The site on this target, a DUF7344 domain-containing protein from Halovivax, mixes greasy helical surface with charged side chains. A binder has to cover the first without stranding the second away from water or a partner. Every structure here is computed, and every verdict on binding comes from those models rather than from measurement.

The target's sequence is: MSEEPVTIGTILDLCRDQYCRIAIRTLAEEQRSMTIDELSKVIFRDIYQTPITEASEDVLTDIRTSLYHAHLPKLAAKGHVTYDAERQLVEPTEQLTGVHSTLSTFLAGDSPAGIAD

The starting binder, a 66-residue minibinder, is: SSIFRRLLRRLPDMTLEEFEEMAEELAEELEERGFSEEEIAEIVAAVYDAYDRVQRRRREREARRQ

Co-folded model of the target and the binder:
């Protein structure tokens, strides 16, 4: 039987990382496979609010490297995604896509105007 | 959830430490209510994103006033 504090701590670690949060949200919303390059560009645009044509290659490389070495392995281990390293494709699992509708229902029921307002 | 509503109300005024403490409390409440790990992660991730957006806007406002 696993300890609850360890489980909660793992969730908080994933959520604390901005790249990881945006990746989870993006994959849950898109409900399709995305390449690491596509996902990295979405993360960049979400964080910096600037056109990709103005993006620093160093920043994009940092995002890709973090996804490949740190975040995707953790997300895959938790069952949020499957990762095809040969094709560099990330696919959300049914557990992740099913949760998306639950999250929308929770936010609508608990917020007077919704969190997105 | 009363924790969720309090967190959303306080987003502009919380330090990172206060926010993370409330986010942990939220995650614990959700677990007690039977939410799965994936569900908790998505809800907690959403409030982290909201906090980042609010703090970014405050920093931008303060920078313009200096």
């Amino acid at each position: 039987m696993s300890e609850e504090p360890v489980t909660i701590g793992t969730i908080l670690d994933l959520c604390r990382d901005q790249y990881c949060r945006i990746a989870i949200r993006t994959l849950a919303e898109e409900q399709r496979s995305m390449t690491i390059d596509e996902l990295s560009k979405v993360i960049f645009r979400d964080i910096y609010q600037t056109p990709i044509t103005e993006a620093s290659e160093d920043v994009l490389t940092d995002i890709r490297t973090s996804l490949y070495h740190a975040h995707l392995p953790k997300l895959a281990a938790k069952g949020h995604v499957t990762y095809d390293a040969e094709r560099q494709l990330v696919e959300p699992t049914e557990q992740l896509t099913g949760v998306h509708s639950t999250l929308s229902t929770f936010l609508a029921g608990d917020s007077p105007a919704g969190i997105a307002d | 959830s009363s924790i969720f509503r309090r967190l959303l109300r306080r987003l502009p005024d919380m330090t990172l430490e206060e926010f993370e403490e409330m986010a942990e409390e939220l995650a614990e409440e959700l677990e007690e209510r039977g939410f799965s790990e994936e569900e908790i992660a998505e809800i907690v991730a959403a409030v982290y994103d909201a906090y980042d957006r609010v703090q970014r806007r405050r920093r931008e406002r303060e920078a313009r006033r200096q």

The binder's third helix supplies most of the starting interface, helped by the first two. Each variant changes the best design so far, called the current lead, and is compared with it.

## Variant 1: positions 33, 38 and 45

The R33→W, E38→T, A45→E variant is predicted to bind the target far worse. In the starting binder, R33 grazes the target's F106, E38 rests against its H80 and Q95, and A45 lies against its R21. The variant has no reliable placement, so there are no new contacts to show which change is responsible.

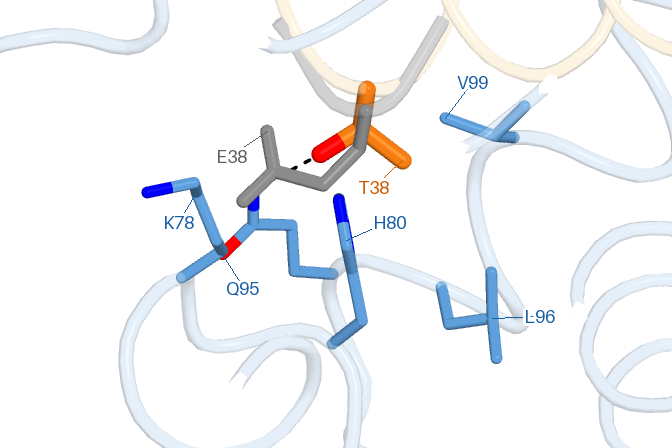
E38→T beside the target's H80, Q95 and L96, with the old side chain gray, the new one orange and target residues blue. Throughout, dashed lines are the polar contacts of just the one model drawn; the description keeps to bonds found in a majority of the models.

## Variant 2: positions 4 and 39

Together, F4→S and E39→S appear to impair predicted binding. The binder's F4, in helix 1, covers the target's F106, L107 and D110, while E39, in helix 3, meets its V99 and T102. Serine is probably too small to cover the same surface, though the modelled complex is too uncertain to confirm this.

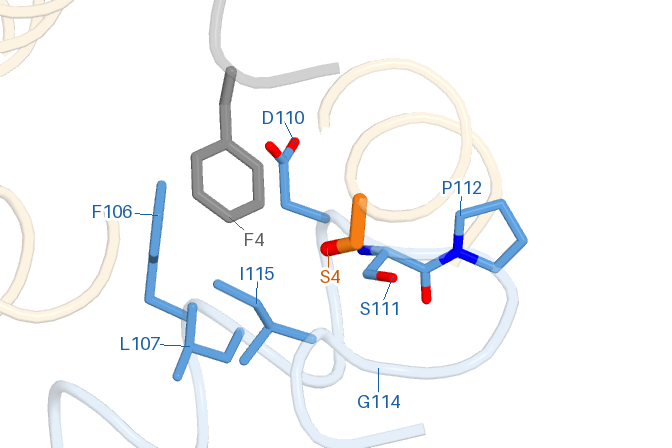
F4→S, with the variant laid onto the earlier design's pose, near the target's F106, L107 and D110.

## Variant 3: positions 44 and 50

The V44→L, A50→R variant, modelled with the target, is seemingly a stronger binder. In helix 3, leucine keeps valine's contact with the target's C15, and position 50 makes no lasting contact before or after. Elsewhere, the binder's Y48 reaches the target's L12, and its E42 hydrogen-bonds to the backbone of the target's V99. The larger leucine may seat the helix better, but its role is not isolated. Both changes enter the current lead.

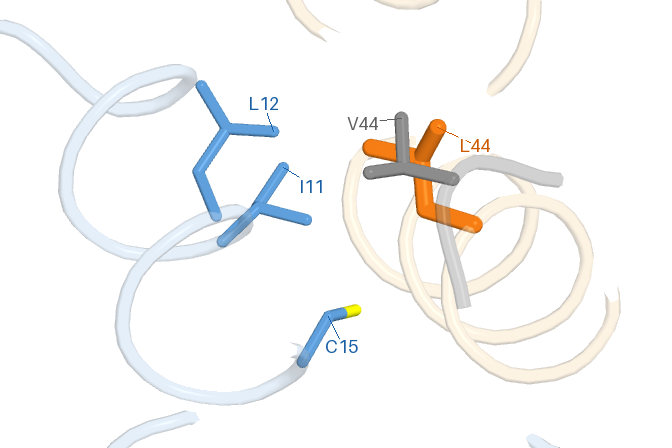
V44→L beside the target's I11, L12 and C15.

## Variant 4: positions 42, 48 and 53

Owing to E42→N, Y48→F and R53→M, the predicted complex weakens greatly. All sit in helix 3. In the current lead, E42 touches the target's L96 and V99, Y48 spans its L12, C15, R16 and R21, and R53 forms a salt bridge with its D46. The changes shorten a side chain, remove a hydroxyl and erase a charge. With no dependable model of the result, these effects cannot be separated.

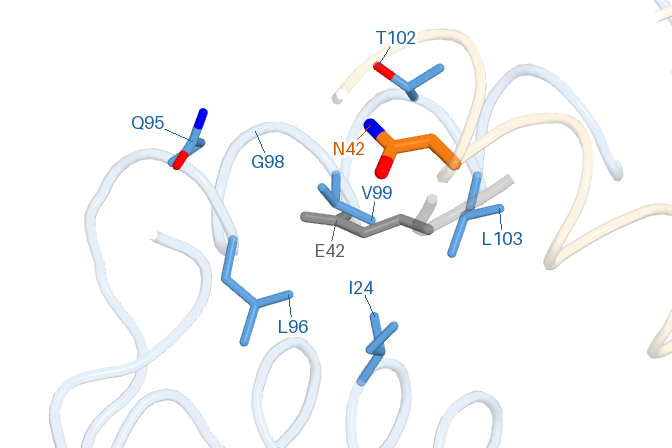
E42→N near the target's L96, V99 and L103.

## Variant 5: positions 20, 23 and 53

The E20→A, A23→L, R53→Y variant is expected to bind much worse. In the binder's helix 2, E20 pairs with the target's R16, and A23 only brushes its L12. Neither alanine at 20 nor tyrosine at 53 can keep the old salt bridges. That is a plausible cost, but the prediction settles on no clear arrangement.

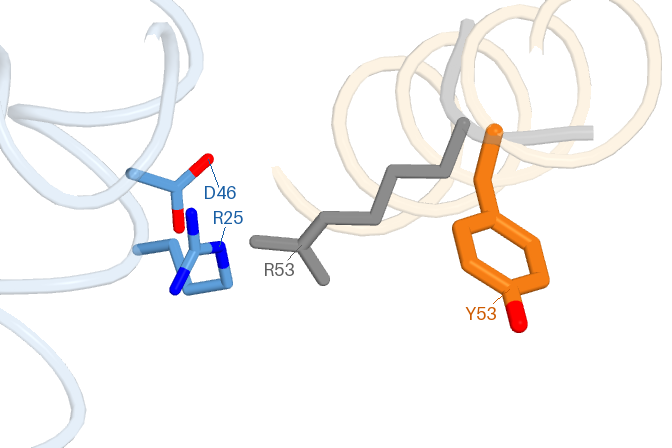
R53→Y near the target's R25 and D46.

## Variant 6: positions 39 and 53

E39→I with R53→E appears to impair binding in the model. The binder's I39 adds the target's V99 to the existing T102 contact. E53 escapes arginine's likely repulsion by the target's R25, but gives up the salt bridge to its D46 and finds no steady partner. The binder's E42 also loses its backbone hydrogen bond. These losses may outweigh the added nonpolar contact.

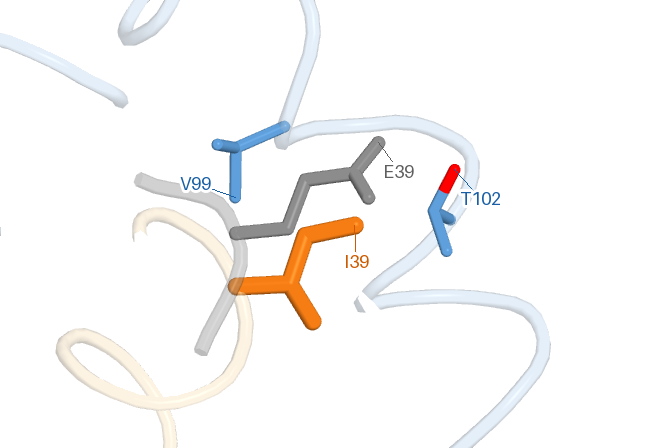
E39→I beside the target's V99 and T102.

## Variant 7: positions 52 and 53

Modelled in complex, the D52→T, R53→N variant is seemingly a weaker binder. The binder's D52 pairs with the target's R21, which threonine scarcely reaches, and N53 lets go of the target's D46. Neutral polar groups seem a poor substitute for charges here, even though the binder's E37 gains a salt bridge to the target's K78.

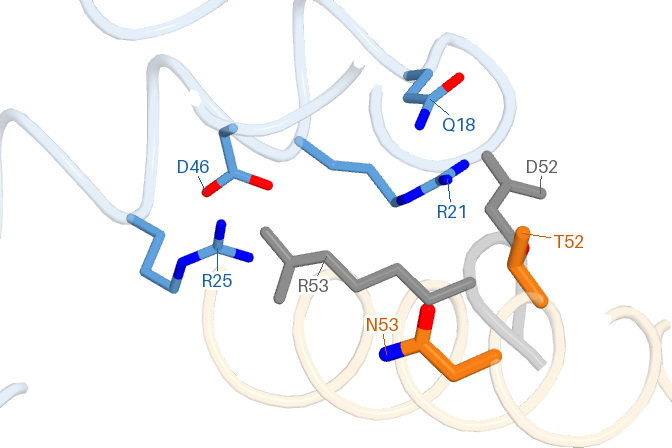
D52→T and R53→N near the target's R21, R25 and D46.

## Variant 8: positions 1 and 44

With S1→K and L44→F, the computed complex weakens sharply. The binder's terminal S1 only skims the target's D110, whereas L44 sits against its C15. A rigid ring may be too bulky at 44, but no trustworthy placement emerges and the lysine could also contribute.

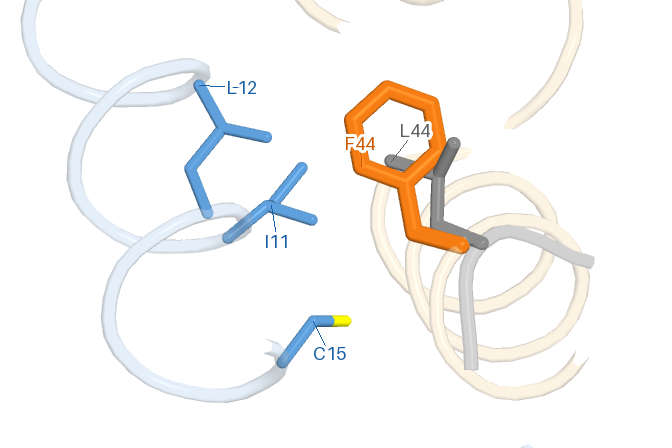
L44→F beside the target's I11, L12 and C15.

## Variant 9: position 41

The A41→L variant is predicted to bind better. Alanine, in the binder's helix 3, hardly reaches the target's I11, C15 and H80. Leucine nestles among I11, L14, I24 and H80, apparently filling a largely hydrophobic pocket. The binder shifts, so that its E38 hydrogen-bonds to the target's H80 and its L44 moves from the target's C15 to L12. As the only change, A41→L earns the credit and joins the current lead.

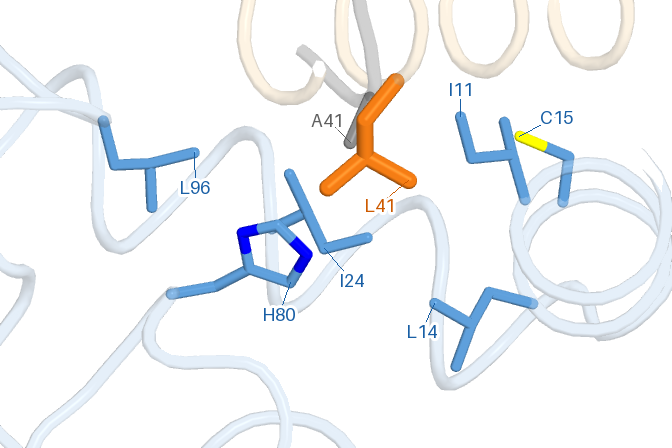
A41→L among the target's I11, L14, I24 and H80.

## Variant 10: position 31

E31→D appears to have little effect on predicted binding. This helix 2 side chain keeps its charge, shortens by one carbon, and trades the target's I8 for its V6. Either contact seems to serve, and the current lead keeps E31.

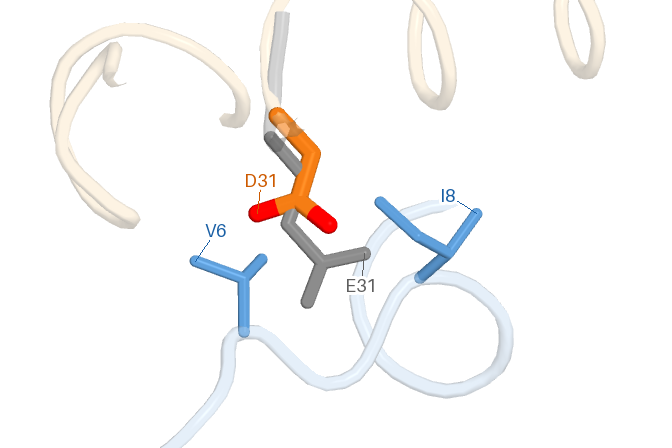
E31→D near the target's V6 and I8.

## Variant 11: positions 4, 35 and 38

The F4→N, F35→V, E38→K variant, as modelled, is seemingly a far weaker binder. N4 stays against the target's F106 and hydrogen-bonds to its backbone, but V35, in a binder loop, loses phenylalanine's contact with the target's I115. K38 touches only the target's Q95, giving up L96 and the hydrogen bond to H80. The binder shifts, and the lost rings and reversed charge may all play a part.

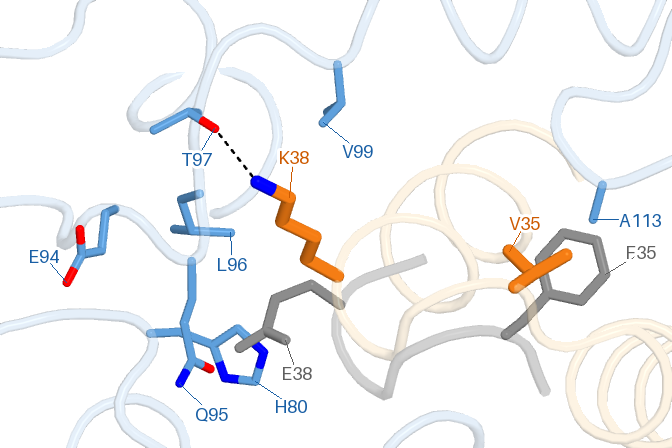
E38→K and F35→V, with the target's H80, Q95, L96 and A113.

## Variant 12: positions 38 and 42

After E38→D and E42→A, the predicted complex holds about as well as before. The binder's D38 preserves the hydrogen bond to the target's H80, suggesting that either acid will do. A42 keeps only the target's V99, dropping L96, L103 and hydrogen-bonded H100. Perhaps glutamate's contacts barely repay the cost of placing a charge among nonpolar residues. Neither change is kept.

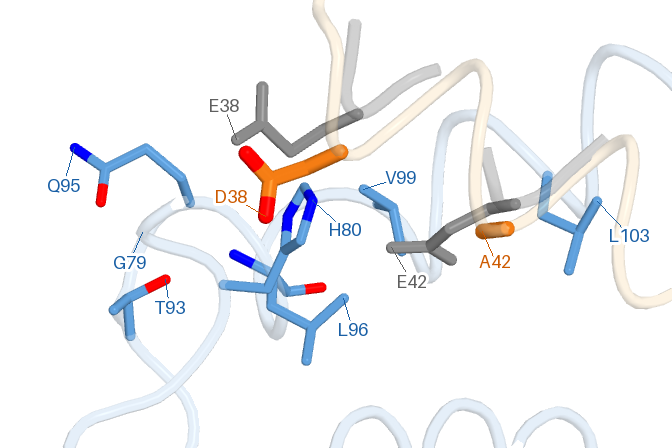
E38→D and E42→A near the target's H80, L96, V99 and L103.

## Variant 13: positions 4, 42 and 46

The F4→Y, E42→L, A46→D variant is expected to bind better. The binder's Y4 keeps the target's F106 and adds its I115. L42 gives up the hydrogen bond to the target's H100 but still covers L96, V99, H100 and L103, now without a charge, which plausibly suits this greasy patch. The binder's D46 touches the target's L107, as alanine did. No change is tested alone, and all three pass into the current lead.

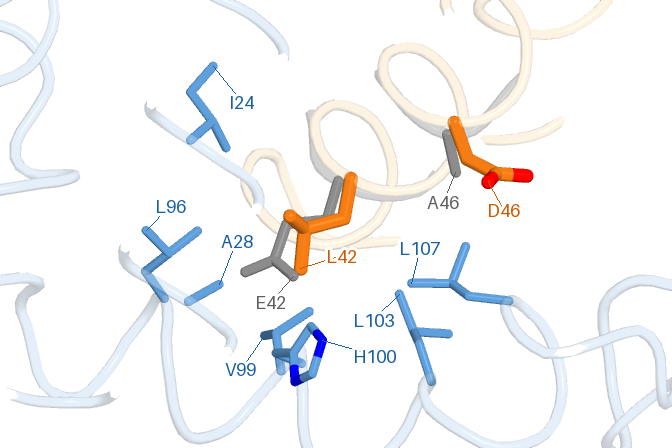
E42→L and A46→D near the target's L96, V99, H100, L103 and L107.

## Variant 14: positions 1 and 41

S1→Y and L41→F appear to impair predicted binding severely. The binder's Y1 loses serine's backbone hydrogen bond with the target's I115. F41 keeps leucine's neighbours and adds the target's C15 and L75, while the binder's E37 slips off the target's H80. More contact need not mean a better fit: the ring may crowd the pocket, or the loss at the terminus may dominate.

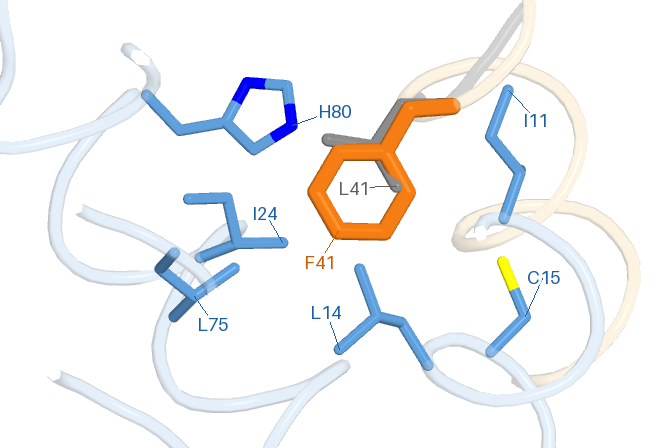
L41→F among the target's I11, L14, C15, I24, L75 and H80.

## Variant 15: position 15

The T15→S variant, modelled with the target, is seemingly no different as a binder. Neither side chain in this binder loop makes a steady target contact, so losing a methyl group probably matters little. The binder's D49 picks up a salt bridge with the target's R21, without evident benefit. The current lead keeps T15.

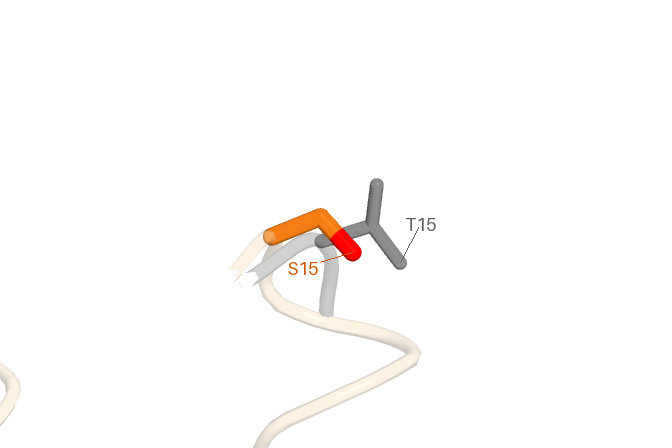
T15→S, with no target residue close enough to draw.

## Variant 16: positions 4 and 37

Owing to Y4→F and E37→L, the modelled complex weakens. The binder's F4 keeps the target's I115 but exchanges its F106 for P112. L37, in helix 3, stays on the target's I11 and gains V6, but gives up H80 and the salt bridge to K78. Leucine cannot answer that lysine's charge, a likely cost, though the reversion at 4 may share the blame.

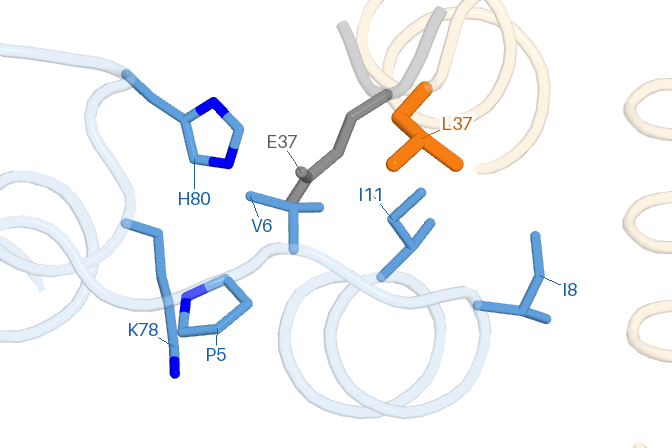
E37→L near the target's V6, I11, K78 and H80.

## What the target asks of a binder

The best design overall is variant 13, carrying F4→Y, A41→L, E42→L, V44→L, A46→D and A50→R. Its interface is confidently modelled, and it is predicted to bind far better than the starting binder.

Its sequence is: SSIYRRLLRRLPDMTLEEFEEMAEELAEELEERGFSEEEILLILADVYDRYDRVQRRRREREARRQ

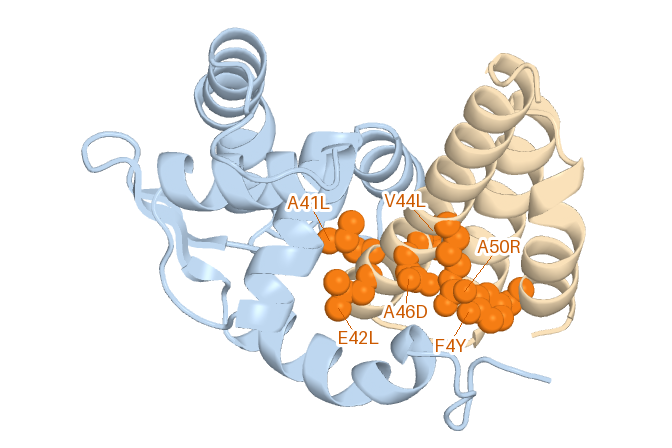
The whole final complex, with the target pale blue, the binder pale orange and side chains that differ from the start as orange spheres.

The predictions favor a binder whose third helix has a nonpolar centre. The clearest evidence is for leucine at 41, among the target's I11, L14, I24 and H80. Leucine at 42, over the target's L96, V99 and L103, and leucine at 44 have support only in combination with other changes. The binder's Y48 covers the target's L12, C15, R16 and R21, while aromatic residues at 4 and 35 meet the region around the target's F106 and I115.

Around that centre, the models favor acids: the binder's E20 facing the target's R16, E37 facing K78, E38 facing H80, D49 facing R25 and D52 facing R21. Arginine at 53 is worth keeping, since every variant replacing it fares worse, although none tests it alone and its salt bridge is absent from the final model.

The predictions argue against phenylalanine at 41 or 44, large residues at 1, small polar residues at 4, and stripping or reversing the surrounding charges. Each of these warnings rests on variants with several changes, so each remains an inference.